Target, an acylphosphatase from Deinococcus: MKRLSCLVGGNFNGYPQFLKRYALDLKLCGYIETLQDGRLEVVAEGHEKDLERFLHWIKRGNPASQPRILDTQWSESTGLQGYHIH

Starting binder, an 89-residue minibinder: MSEKEEKEIKKITKKAVKKAIKKEGLEELRDYVRMAKIIYELGMDKNAALFLLELIDDEEEKEIVKERLKSRKALKLFIKTMKEVVKEQ

Predicted complex (target, then binder):
């Protein structure tokens, strides 16, 4: 079990809801938090193969969004539960 | 939407999905279907239409489908057809 943490900038329209739904379908745990400057912290925990699929969609987003990954960090899982939008 | 229009959407969809599977692989198209379904279920119809239209290379076919995908019924038919093709592989 691994932890993926992304800092994401750009323009968003329905993007957190899109990613949460995908994360839940893959049974990933984590959260999306909107930072004070409007960037997003996108965190997920699960199997590395599933996290790589999640990362692909973090980069691509839904058609109404233009996400730009600013930073990506991999670490050990911390035991997060559920998937939440803060 | 007429029965003729439904058959046209199914034909174009099947052609596009089969071509995309040969090019991108089956696992990639399974994810594409999942994402299309998610966008549709969130009620984001214009997003879903744009997402689905990216599969179609032929500009003539793309214009035909673009007009049809203004309908949620057509969006649902497109997604269902994609799912069927991917499942049959």

The site centers on the target's helical residues F18, Y22 and W57. Around these aromatics lie Q17, R21, D25, R53, H56 and R60, along with a loop carrying N62, P63 and A64. The binder faces them with its second and third helices. All structures and binding effects here come from computation, and none has been measured.

## Variant 1: N47T

N47T is expected to help a great deal, and it becomes the working design. In the binder's third helix, N47 hydrogen-bonds to the target's N62 and the backbone of A64 while touching P63 and A64. Threonine gives up those bonds but nestles against N62, P63 and A64, and the binder's L42 gains contact with the target's F18. A compact, branched side chain may simply fit this loop better.

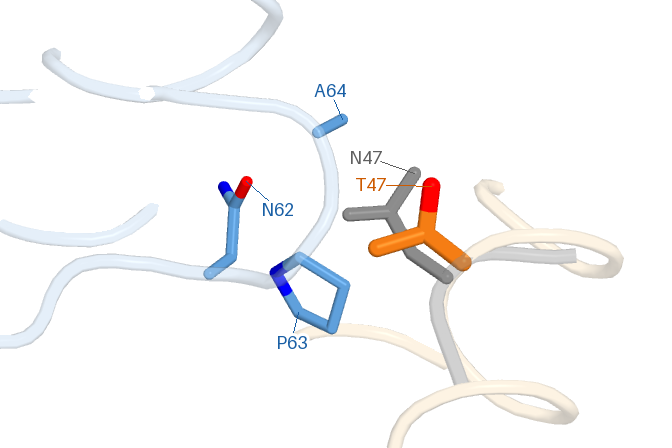
N47T beside the target's N62, P63 and A64, with the old side chain gray, the new one orange and target residues blue. Each close-up shows one of several predicted models, with close polar atoms joined by dashes; the discussion ignores those that don't recur across predictions.

## Variant 2: F51D

With F51D, the binder is expected to be much weaker. F51, also in the third helix, rests against the target's W57 and P63. The aspartate variant cannot be placed reliably on the target, plausibly because a small charged group replaces a broad nonpolar ring where little water can reach it.

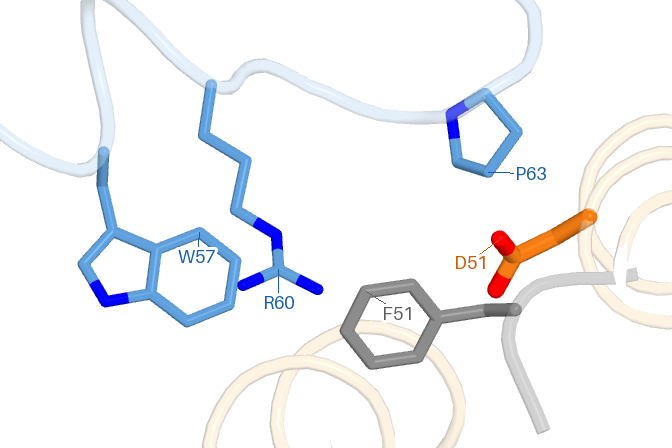
F51D with the target's W57, R60 and P63.

## Variant 3: M35R

M35R is predicted to weaken binding severely. From the second helix, M35 reaches the target's F18, Y22 and W57, the middle of the aromatic patch. No trustworthy complex emerges with arginine, whose charge would probably be costly to bury among those rings.

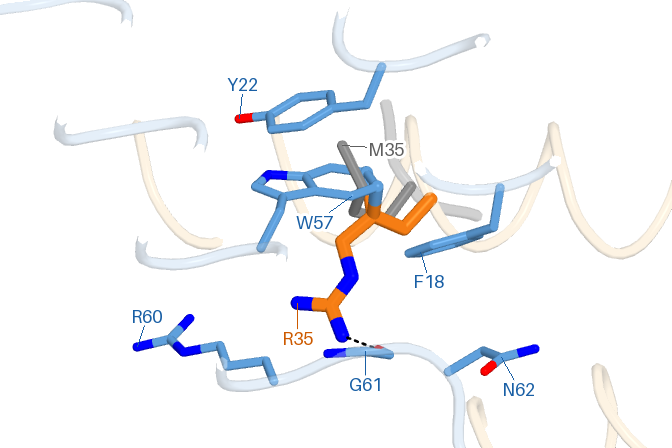
M35R with the target's F18, Y22, W57 and R60 to N62.

## Variant 4: D31P

Replacement D31P is expected to hurt badly. The binder's D31 hydrogen-bonds to the target's Y22, forms a salt bridge with R53 and touches W57. Proline leaves the binding arrangement uncertain. It can make neither polar interaction, and its missing backbone NH may also disturb the second helix.

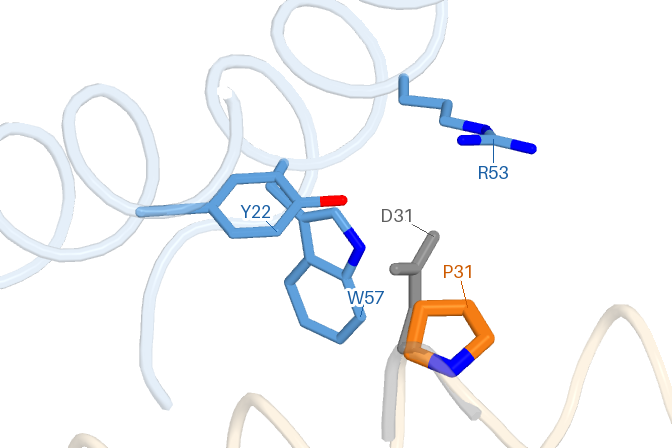
D31P near the target's Y22, R53 and W57.

## Variant 5: I38T

I38T is expected to make a far weaker binder. In the second helix, I38 lies across the target's F18, R21 and Y22, whereas threonine keeps only R21. The binder's L42 also loses F18. Threonine is branched like isoleucine but shorter and more polar, so it likely covers the rings poorly.

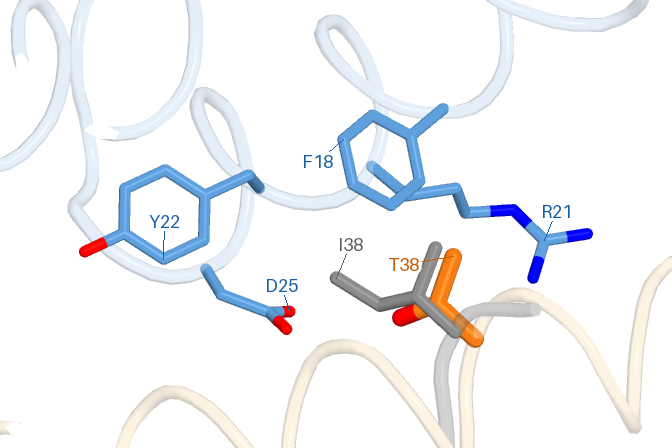
I38T against the target's F18, R21, Y22 and D25.

## Variant 6: L42I

L42I is predicted to weaken binding. L42, further along the second helix, contacts the target's Q17 and F18, while isoleucine only grazes G14 and R21. New contacts from the binder's D31 to the target's Y22, and from M44 to N13, do not appear to compensate. The two side chains are isomers, which suggests that the position of the branch matters.

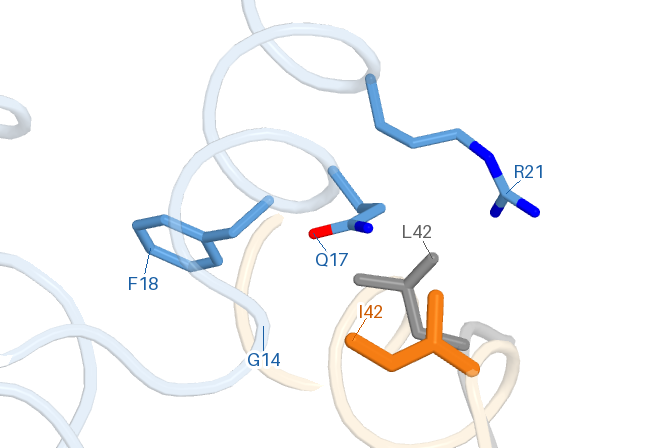
L42I among the target's G14, Q17, F18 and R21.

## Variant 7: I38P

A large loss of binding is predicted for I38P. Isoleucine's contacts with the target's F18, R21 and Y22 give way to a complex that cannot be modelled with confidence. Like threonine, proline offers less nonpolar reach, and it could also kink the helix.

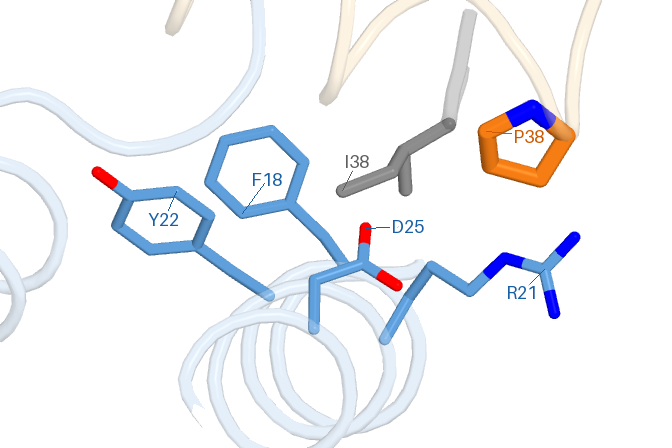
I38P with the target's F18, R21, Y22 and D25.

## Variant 8: K22E and M35L

Together, K22E and M35L are expected to help, and both join the working design. Binder position 22, in the first helix, has no consistent target contact as lysine or glutamate. L35 keeps methionine's partners, the target's F18, Y22 and W57, while the binder's Y32 shifts from R60 to W57. Leucine's lower flexibility might suit the patch, or the added negative charge might complement the arginine-rich site. Neither replacement is tested alone, so the credit cannot be assigned.

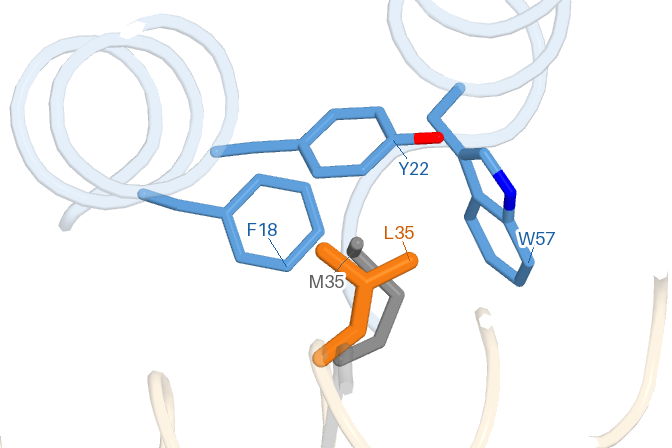
M35L facing the target's F18, Y22 and W57.

## Variant 9: I39T

I39T is expected to leave binding about the same, so isoleucine stays. I39 in the second helix contacts the target's F18, which threonine merely brushes. The binder's I38 loses F18 and Y22, and L42 loses F18. Meanwhile its F51 picks up F18, Y32 touches R60, and E24 forms a salt bridge with R60. These gains may offset the losses.

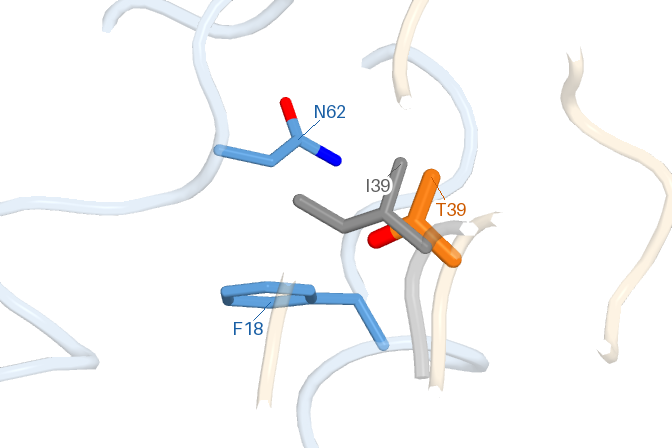
I39T near the target's F18 and N62.

## Variant 10: L42H and E54Q

The pair L42H and E54Q is predicted to weaken binding sharply. In the working design, L42 contacts the target's Q17 and F18, and E54 in the third helix forms a salt bridge with R60. The variant has no dependable placement. A polar ring at 42, the lost charge at 54, or both could be responsible.

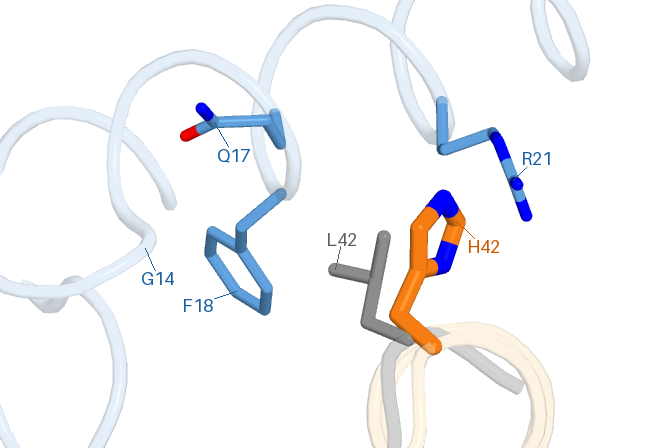
L42H with the target's G14, Q17, F18 and R21, the variant being overlaid on the earlier design's pose.

## Variant 11: F51Y

F51Y is expected to hurt greatly. Phenylalanine sits against the target's W57 and P63, and with tyrosine the model finds no convincing complex. Only a hydroxyl is added, so the space may be too tight for it or lack a hydrogen-bond partner.

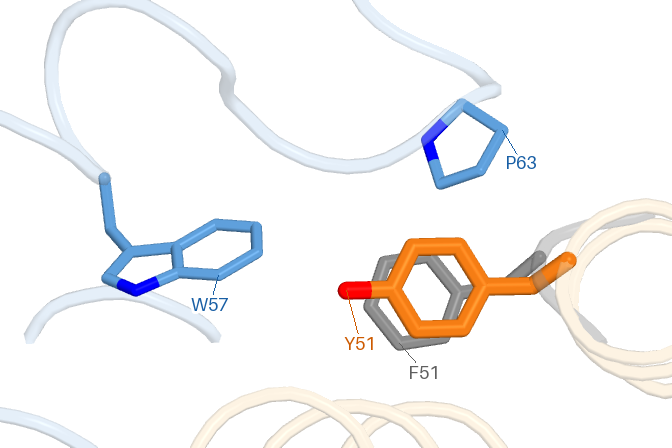
F51Y beside the target's W57 and P63.

## Variant 12: Y32F and R34Y

Combining Y32F and R34Y in the second helix is expected to give a much weaker binder. Position 32 touches the target's W57 either way. R34 contacts Y22 and forms a salt bridge with D25, though it sits near the like-charged R53, while Y34 merely touches D25. The binder also loses D31's hydrogen bond to the target's Y22 and M44's contact with G14. The broken salt bridge is a plausible cause, but the two replacements cannot be separated.

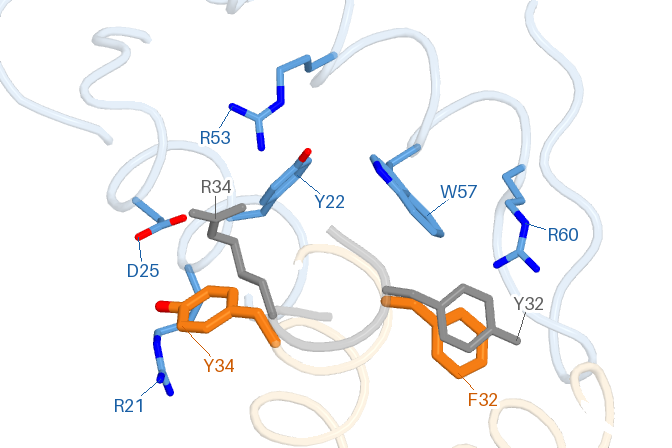
R34Y and Y32F with the target's R21, Y22, D25, R53, W57 and R60.

## Variant 13: F51L

For F51L, predicted binding falls steeply. Leucine keeps the target's P63 but loses W57. The binder's L35, I39 and T47 also lose Y22, F18 and N62 respectively, although D31 gains a hydrogen bond to W57 and Y32 reaches R60. Taken with aspartate and tyrosine, this suggests that the position needs phenylalanine's shape as well as its nonpolar character.

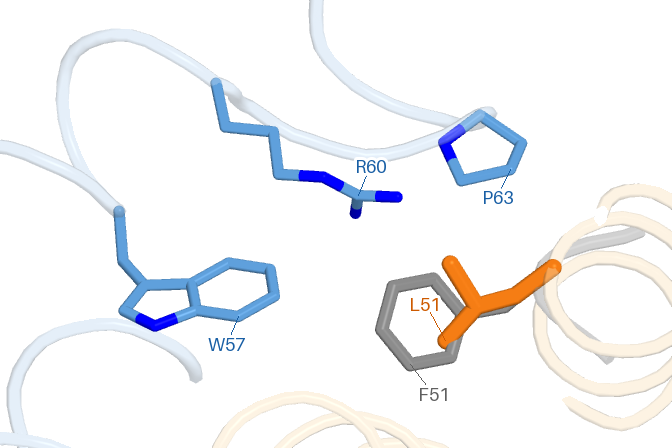
F51L with the target's W57, R60 and P63.

## Variant 14: E41I

E41I is expected to hurt. E41 in the second helix forms a salt bridge with the target's R21, and isoleucine makes no lasting contact in its place. This edge of the interface seems to reward a complementary charge over extra nonpolar surface.

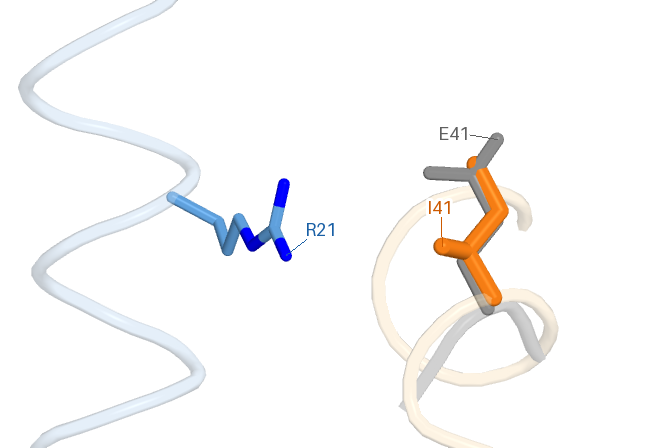
E41I opposite the target's R21.

## Variant 15: E28Y and T47M

E28Y with T47M is predicted to weaken binding considerably. In the second helix, E28 hydrogen-bonds to the target's H56 and forms a salt bridge with R60. Tyrosine instead leans on H56 and W57 and hydrogen-bonds to R60. M47 keeps the target's N62 and P63 but loses A64, and the binder's I38 and L42 both lose F18. The missing charge could be responsible, as could a longer side chain at the loop shifting the binder.

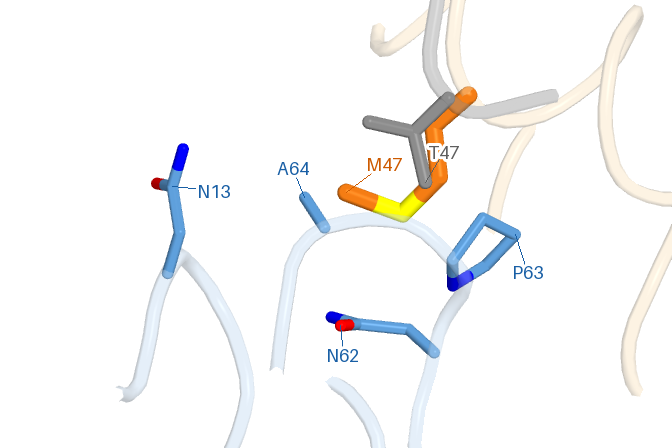
T47M with the target's N13, N62, P63 and A64.

## Variant 16: I39L

I39L is expected to produce a stronger binder and is carried into the working design. Both side chains contact the target's F18, so the local contacts do not explain the gain. Elsewhere, the binder's D31 gains a hydrogen bond to W57, and Y32 touches and hydrogen-bonds to R60, while M44 loses G14. Leucine favors helices more than isoleucine does and may seat this one better, though threonine's neutral result argues against helix preference alone.

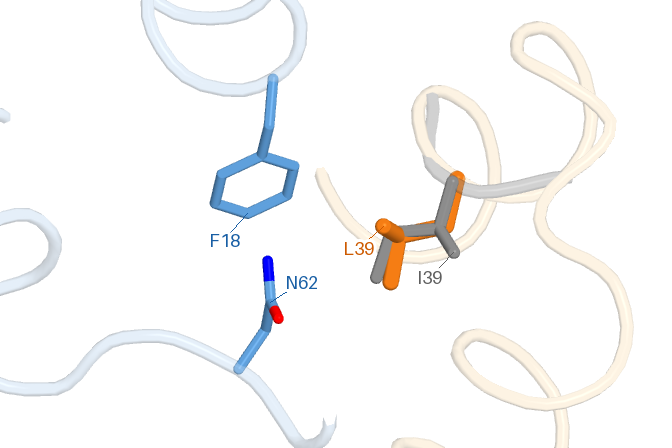
I39L near the target's F18 and N62.

## Variant 17: D31H

D31H is predicted to make little difference, and aspartate is kept. D31 hydrogen-bonds to the target's Y22 and W57 and forms a salt bridge with R53. Histidine retains the Y22 bond and rests against R53, but loses W57. The binder's E27 also loses R53, and Y32 loses R60. The salt bridge therefore looks dispensable, so the earlier proline result more likely reflects a disturbed helix or the lost bond to Y22.

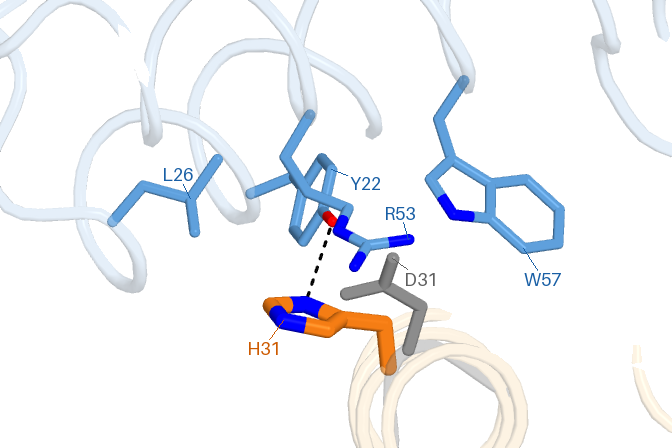
D31H with the target's Y22, L26, R53 and W57.

## What this target wants

The best design carries K22E, M35L, I39L and N47T. It is predicted to bind far more strongly than the start, with a confidently modelled interface.

Final sequence: MSEKEEKEIKKITKKAVKKAIEKEGLEELRDYVRLAKILYELGMDKTAALFLLELIDDEEEKEIVKERLKSRKALKLFIKTMKEVVKEQ

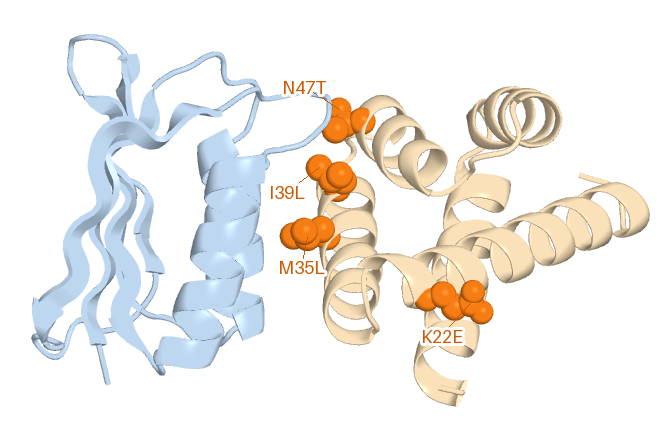
The final complex, with the target pale blue, the binder pale orange and side chains that differ from the start as orange spheres.

The predictions favor closely fitted nonpolar side chains over the target's F18, Y22 and W57, supplied by the binder's L35, I38, L42 and F51. Shape counts: leucine is preferred to isoleucine at 42, and phenylalanine to tyrosine, leucine or aspartate at 51. Position 39 is more forgiving, with leucine the best of those tried. Against the target's N62 to A64 loop, threonine at 47 is favored over asparagine despite the hydrogen bonds it gives up.

Around that core, the predictions favor complementary charges. The binder's E41 opposite the target's R21 is the clearest case. R34 opposite D25, and E28 and E54 opposite R60, also look worth keeping, though each is changed only alongside another replacement. Position 31 accepts aspartate or histidine, both of which hydrogen-bond to the target's Y22.

The changes to avoid, by these predictions, are charges in the aromatic center, a shorter polar side chain at 38, and proline in the second helix.